# Fitting a nanobody to a LAGLIDADG homing endonuclease

How can a binder cover an oily patch while also satisfying the charges around it? This site, on a LAGLIDADG homing endonuclease from Auanema sp. JU1783, posed that problem. Hydrophobic side chains from its strands, loops and a helix lay close to glutamates and arginines, which are costly to bury without a polar partner.

Target sequence, possibly one domain of the protein: MAAESGKVNQLLKKYGVFIECPYDKVRCVLTGHELKPTVSALEEYIKSPKFQSAYDVHQILMENPDVFEELNKNLLGCKYTRRVLSRDRQTLLNHLNGKLFLRKKAKG

Starting nanobody (VHH): QVQLQESGGGLVQAGGSLRLSCAASGNISSILIMGWYRQAPGKEREFVAAILPPGHTDYADSVKGRFTISRDNAKNTVYLQMNSLKPEDTAVYYCASNTVKYWGQGTQVTVSS

This is the structural model for those sequences.
Amino acid sequence: MAAESGKVNQLLKKYGVFIECPYDKVRCVLTGHELKPTVSALEEYIKSPKFQSAYDVHQILMENPDVFEELNKNLLGCKYTRRVLSRDRQTLLNHLNGKLFLRKKAKG
Amino acid sequence: QVQLQESGGGLVQAGGSLRLSCAASGNISSILIMGWYRQAPGKEREFVAAILPPGHTDYADSVKGRFTISRDNAKNTVYLQMNSLKPEDTAVYYCASNTVKYWGQGTQVTVSS
């Protein structure tokens, strides 16, 4: 119990996208998925394509503060270019490496 | 140490609105997620809403379209705007974060029919 709780706490802290829920569960705020916080359940969920896709986007947003804004659950806006972007890893990476974005960011 | 303080509850007629506030203090640099839970008499606590940078929100189905969570990073404060309130929304509302394991005292919301 204590060793399991310590590992669970390490996993929750590592990803930082879970919040406590009733019935001894946690909720992933990125996806809305709720699960019991056991090592096996967390590791299985974290490996899932749904979590990985959401978490990849989350990491890009955290690495680029003040660049994006949430328009709705599926769309992001770029504050520099005013473009509307799909909420997926490749779209965001292509945008961040694009000439328009780099020019607009350089101007401030 | 992070401290969370809820406020803004009260008595309101059905169809009315309230805005709850949750101010965070202490070692707040570690807070990523802020959220709200509620507990009605005789029921278990339930998730209401959460927000994380840069403004991503997550809502329980029962409150979508009626409640809006927002965050003022300069004040380290999270708000829950509750519109079109129903008697079923009557509960003690608790603020939470991903770094605080203990629930505060909460703020009572009572919606009269």

Every structure and outcome here was computed, and none was measured in an assay. Numbering is sequential along each chain and follows no antibody scheme.

At the start, the binder's CDR1 lay against a hydrophobic stretch around target I19, while CDR2 reached from target R27 and V29 to the helix bearing L61 and M62. Framework residues Y37, E44 and F47 extended the interface. A script chose each replacement in the nanobody, and each mutant was compared with the running best, initially the starting design.

## 1. H56I

Binder H56, in CDR2, rested on target V29 and hydrogen-bonded to its backbone. With isoleucine there, the modelled interaction got much weaker. I56 touched target L61 instead, and binder L32 lost target M62. A hydrocarbon side chain cannot form hydrogen bonds, so the loss of a polar anchor was a likely cause.

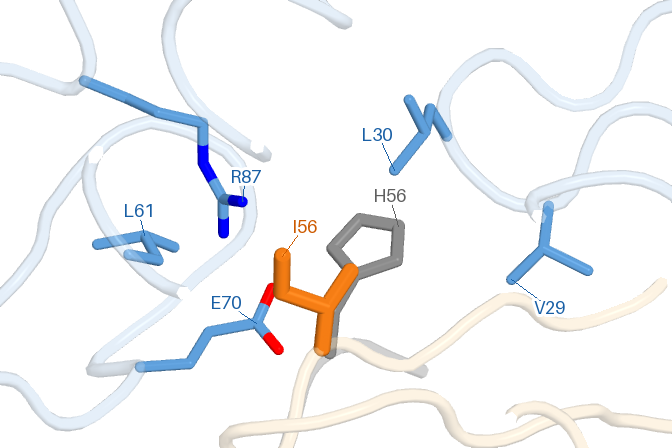
H56I near target V29, L61, E70 and R87, with the old side chain gray, the new one orange and target residues blue. The close-ups each come from a single predicted structure, whose polar contacts are dashed; the text counts only contacts that most of the models share.

## 2. L32I

In CDR1, binder L32 leaned on target M62. Swapping it for its isomer left predicted binding about the same, so leucine stayed. I32 only grazed target G16, which suggested that the M62 contact had contributed little.

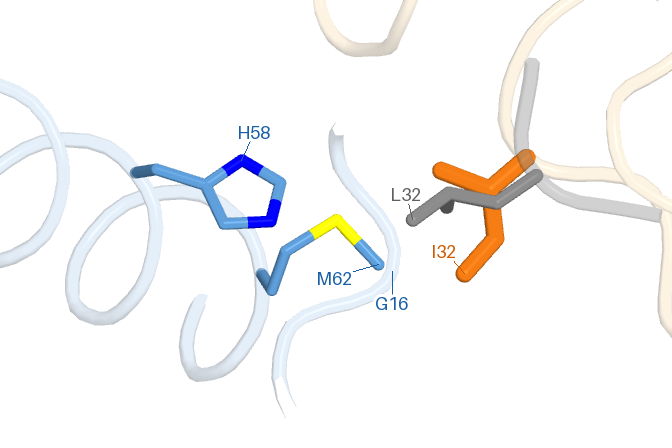
L32I with target G16, H58 and M62.

## 3. D58Y

Binder D58, in CDR2, formed a salt bridge with target R27 and lay against V29. The tyrosine mutant was a poorer predicted binder. Y58 met target L30 and hydrogen-bonded to R87, but the nanobody shifted. Despite new contacts elsewhere, binder Y37 lost its hydrogen bond to the target E20 backbone, and binder E44 left target Y23. The gains apparently could not repay these losses and the missing charge pair.

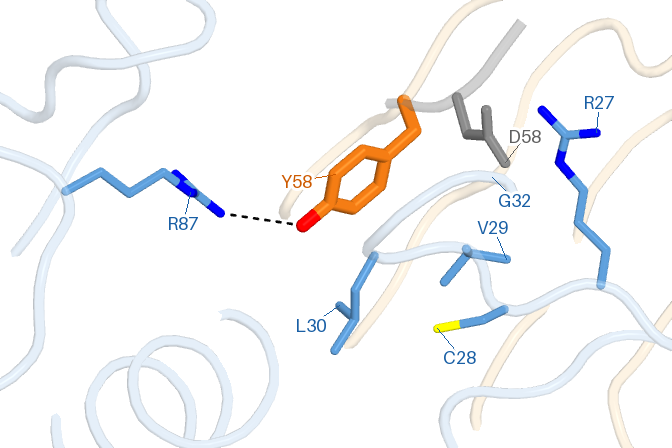
D58Y beside target R27, V29, L30 and R87.

## 4. A50L

The methyl group of binder A50, in CDR2, sat against target V29. Leucine was predicted to diminish binding sharply. No reliable binding arrangement emerged, plausibly because the larger side chain did not fit.

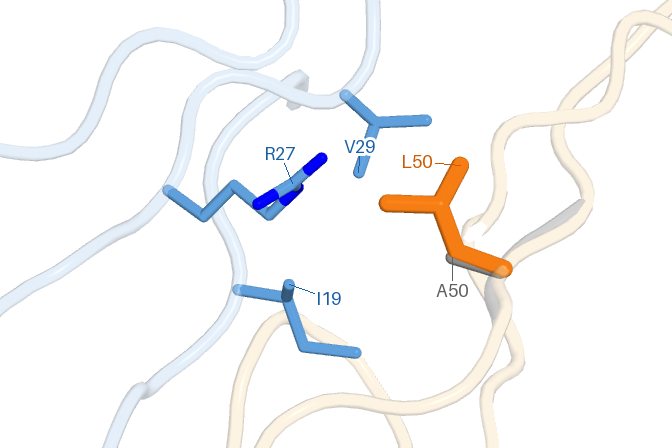
A50L laid onto the earlier design's pose, near target I19, R27 and V29.

## 5. H56M

Flexible methionine replaced the binder histidine that bonded to the target V29 backbone. This mutant came out far behind in the prediction. M56 lay against target L30 and E70, while binder L52 lost target L30 and binder D58 lost target V29. Like isoleucine, it probably offered too little polar chemistry to anchor the loop.

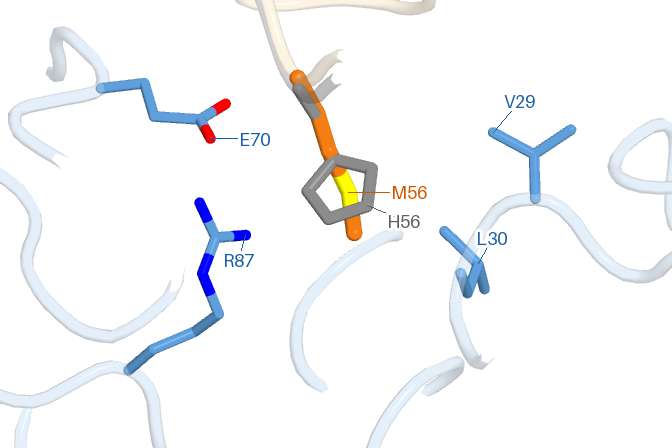
H56M among target V29, L30, E70 and R87.

## 6. D58G

Glycine removed the binder side chain that paired with target R27 and touched V29. The modelled interaction weakened greatly, and the nanobody had no dependable placement. Both replacements for D58 had removed its charge, pointing to the salt bridge as an anchor, although glycine may also have loosened the backbone.

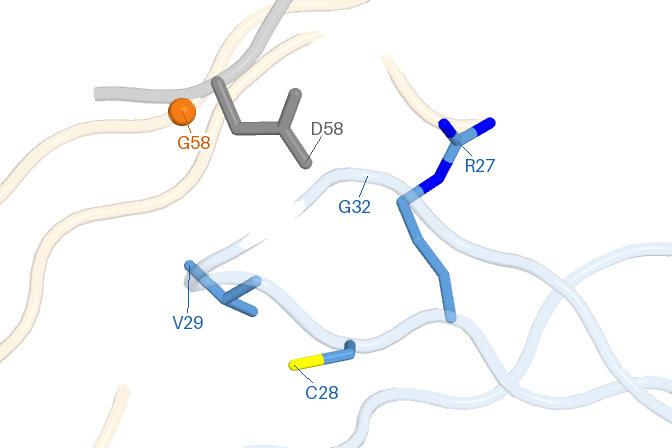
D58G with target R27, C28 and V29.

## 7. P54V

Binder P54, in CDR2, contacted target L61 and E70. Valine made no real difference to the prediction and was not kept. V54 touched target L61 and M62, binder H56 gained a hydrogen bond to target R87, and binder L32 left M62. A similarly compact nonpolar residue seemed an even trade.

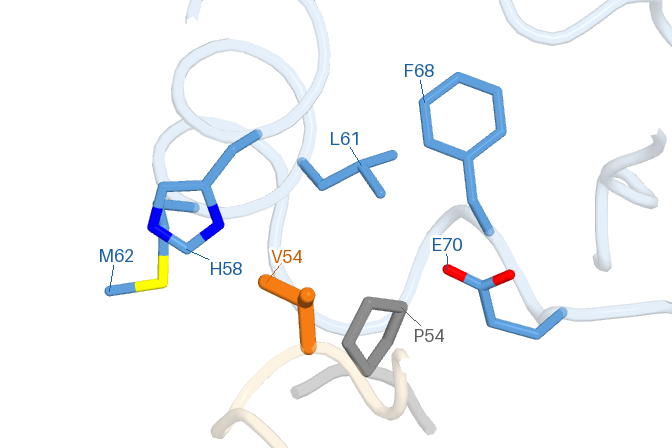
P54V near target L61, M62 and E70.

## 8. H56T

Threonine, small and carrying a hydroxyl, replaced binder H56 and its ring against target V29. The mutant was a better predicted binder and became the running best. T56 gave up V29 and hydrogen-bonded to target E70 and R87. Binder P54 gained target H58 and M62, while binder L32 lost M62. A hydroxyl can both donate and accept hydrogen bonds, which likely suited this acidic and basic pair.

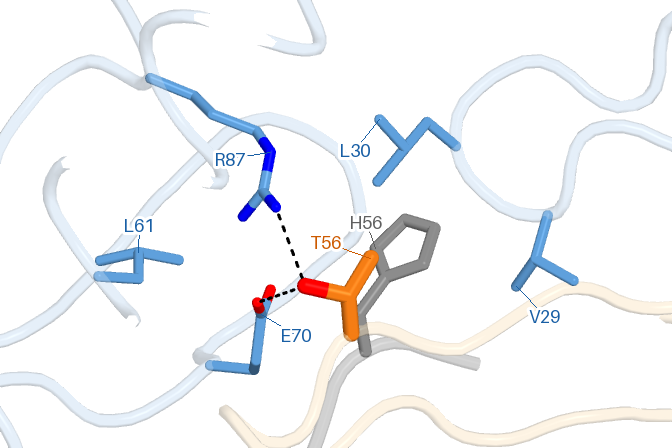
H56T with target V29, E70 and R87.

## 9. G55K

On the H56T background, lysine replaced binder G55, a CDR2 residue that just brushed target E70. Predicted binding fell steeply. K55 ended up near target K79, binder T56 lost its bond to target R87, and binder P54 lost target H58. New framework contacts around target P22 did not compensate. Repulsion between the lysines was a likely cause, and the loop may also have needed glycine's backbone freedom.

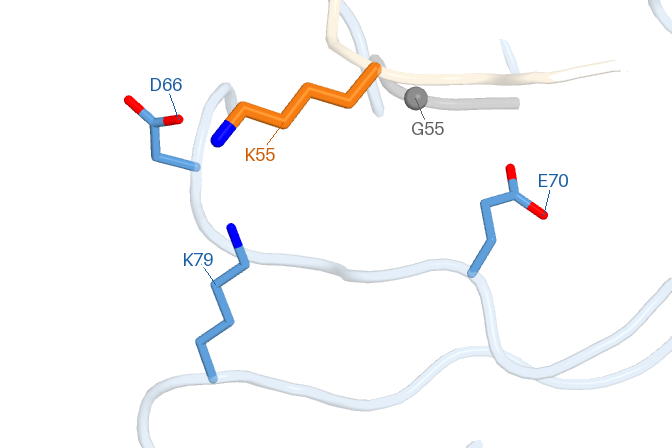
G55K near target D66, E70 and K79.

## 10. P54I

Binder P54 now nestled against target H58, L61 and M62. With isoleucine in its place, the design came out behind in the prediction. I54 kept only L61, and binder L52 and P53 lost target L30 and M62, respectively. Valine had been tolerated, so the extra bulk may have displaced the loop, though that comparison predated H56T.

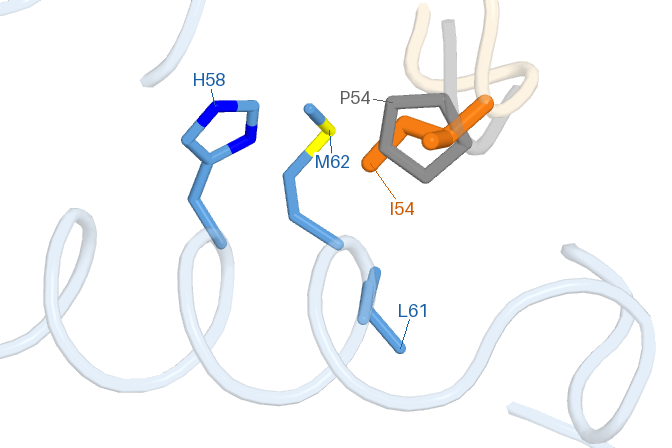
P54I against target H58, L61 and M62.

## 11. P53K

The neighboring CDR2 proline, binder P53, rested on target M62. Lysine was predicted to boost binding, making P53K/H56T the running best. K53 still lay on M62 and gained no salt bridge, so the contacts did not explain the improvement. Its long hydrocarbon stem may have suited the methionine, or removing proline may have relaxed the loop.

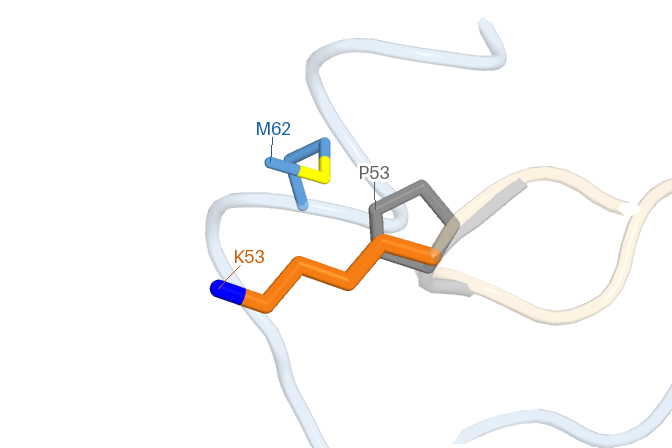
P53K beside target M62.

## 12. L52P

In that double mutant, binder L52 of CDR2 covered target V17, V29 and L30. Proline gave a far poorer predicted binder. The complex could not be modelled with confidence. Proline lacks leucine's reach and restricts the backbone, so it may have spoiled both the packing and the loop's shape.

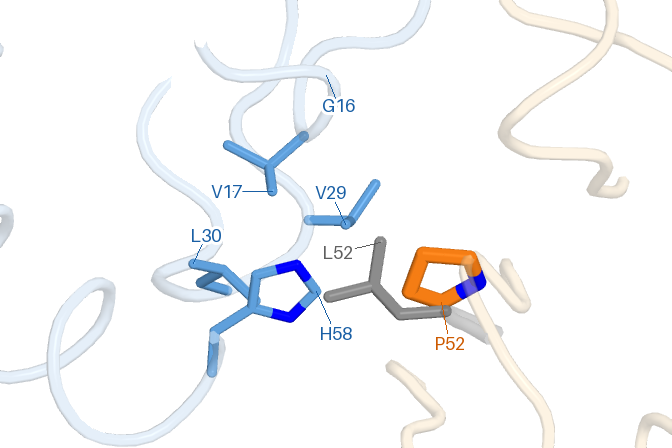
L52P with target V17, V29 and L30.

## 13. T56Y

Binder T56 linked target E70 and R87 through its hydroxyl. Tyrosine, with its hydroxyl on a large ring, made the modelled interaction far weaker. No convincing pose was found. The ring probably crowded the site and held the hydroxyl too far out to serve the same partners.

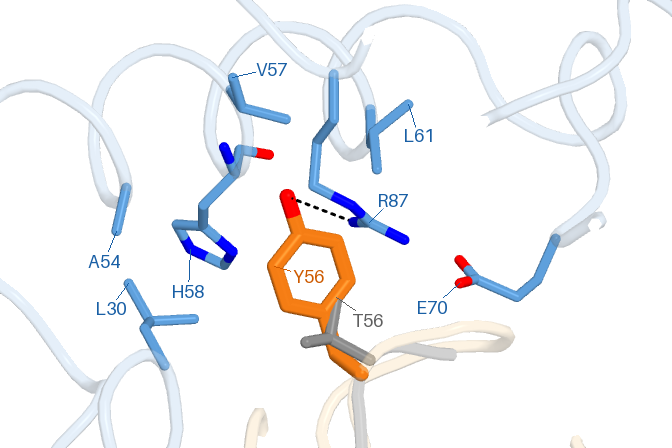
T56Y among target L30, L61, E70 and R87.

## 14. T56S

Serine removed just a methyl group from binder T56, the partner of target E70 and R87. This replacement was predicted to diminish binding. S56 bonded to both residues nonetheless, so those bonds were not the whole story. Threonine's methyl may have filled a little space or steadied the hydroxyl.

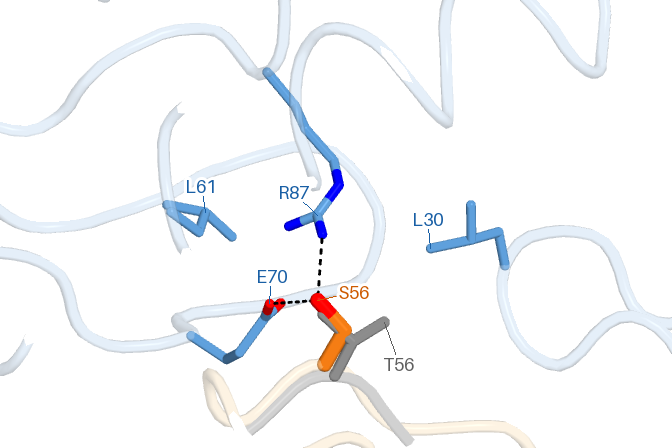
T56S with target L30, L61, E70 and R87.

## 15. G35M

Binder G35, in CDR1, had no consistent contact with the target. The methionine mutant finished roughly level in the prediction, and glycine stayed. M35 and binder F47 reached target I19, but binder Y37 lost it and binder I33 lost target F18. The added side chain seemed merely to redistribute the packing.

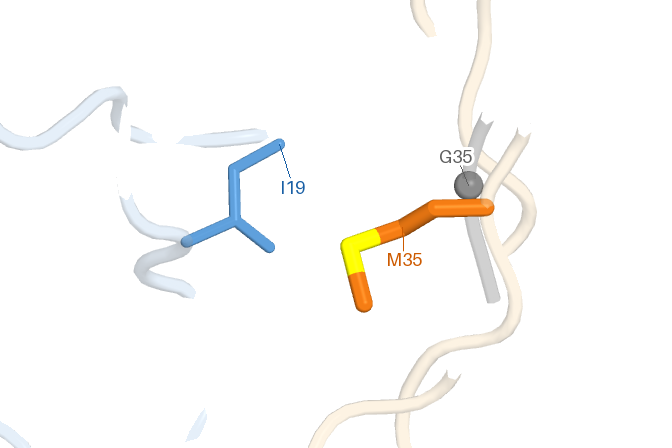
G35M next to target I19.

## 16. A50Y

Tyrosine replaced the small binder A50 against target V29. The design fell far behind in the prediction. Y50 and binder F47 met target I19, while binder I33, Y37 and L52 lost target F18, I19 and V17, respectively. Together with A50L, this suggested that position 50 had little spare room.

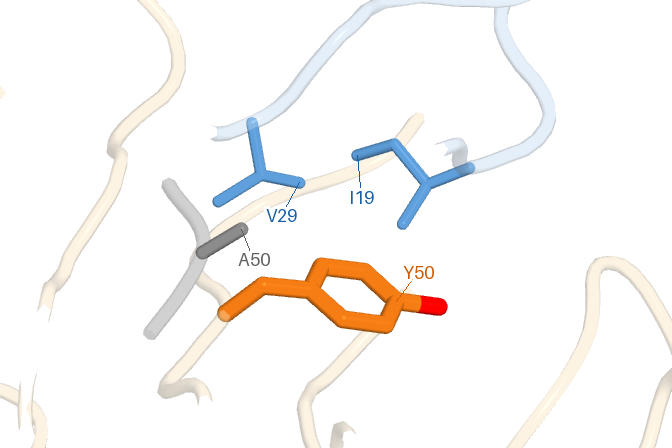
A50Y near target I19 and V29.

## 17. I33F

Binder I33, in CDR1, fitted among target V17, F18, I19 and V29. Phenylalanine was predicted to diminish binding severely. The nanobody found no well-defined position. Hydrophobicity alone was apparently insufficient, with a broad, flat ring unable to match isoleucine's fit.

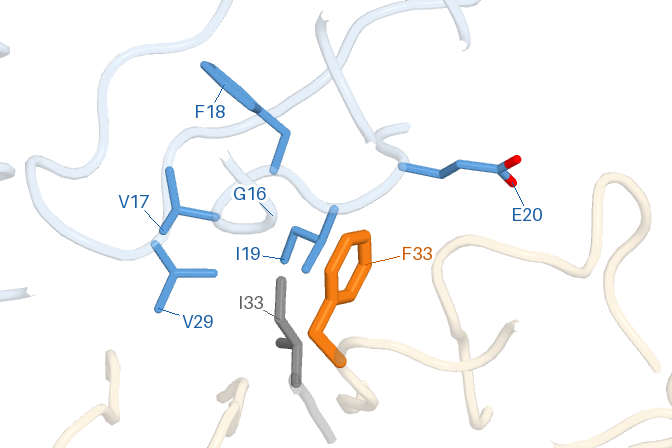
I33F among target V17, F18, I19 and V29.

## 18. I33R

Arginine replaced the same binder isoleucine on the hydrophobic patch of target V17, F18, I19 and V29. The result was a much poorer predicted binder, again without a trustworthy pose. Like phenylalanine, arginine was probably too large, and it also brought a charge to an oily surface.

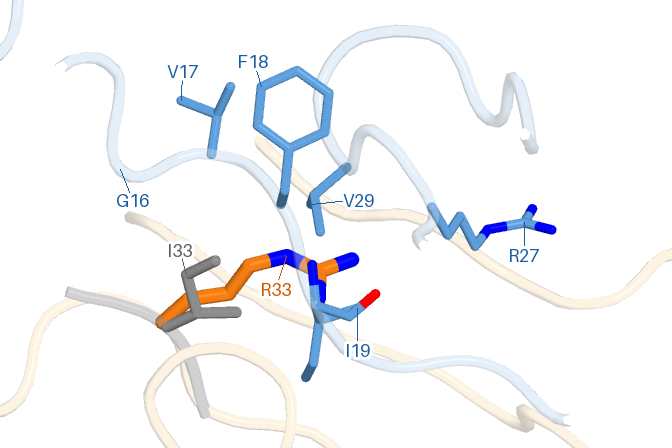
I33R laid onto the earlier design's pose, near target V17, F18, I19, R27 and V29.

## The final design

The best design overall was P53K/H56T. It was a far better predicted binder than the start, with a confidently modelled interface.

Final sequence: QVQLQESGGGLVQAGGSLRLSCAASGNISSILIMGWYRQAPGKEREFVAAILKPGTTDYADSVKGRFTISRDNAKNTVYLQMNSLKPEDTAVYYCASNTVKYWGQGTQVTVSS

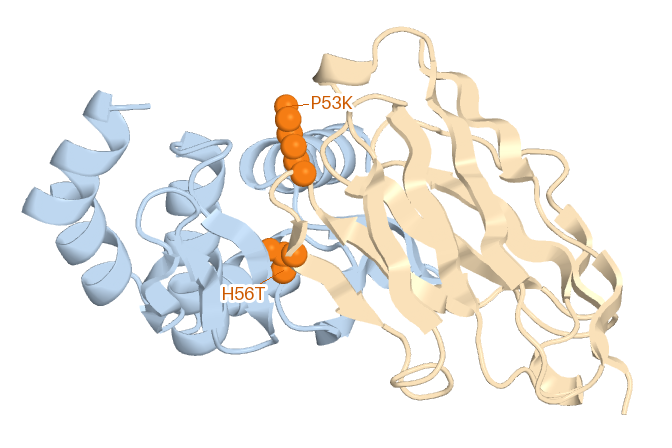
The final complex, with the target pale blue, the binder pale orange and the side chains changed by P53K/H56T as orange spheres.

## What this target wants

At the hydrophobic center, around target V17, F18, I19, V29 and L30, the predictions favored a close fit from binder I33, L52 and the small A50. Against the target helix, they favored compact P54 and preferred lysine to proline at binder position 53, for unclear reasons.

On the charged rim, they favored acidic binder D58 opposite target R27, and the short, branched, hydroxyl-bearing T56 between target E70 and R87. Binder Y37, E44, F47 and Y59 also made contact, with Y37 bonding to the target E20 backbone and the Y59 backbone to target R27, but none was varied. Binder positions 32 and 35 each tolerated a replacement without gain.

The predictions argued against added bulk at binder positions 33 and 50, proline at 52, isoleucine at 54, lysine at 55, nonpolar residues or tyrosine at 56, and loss of the acid at 58.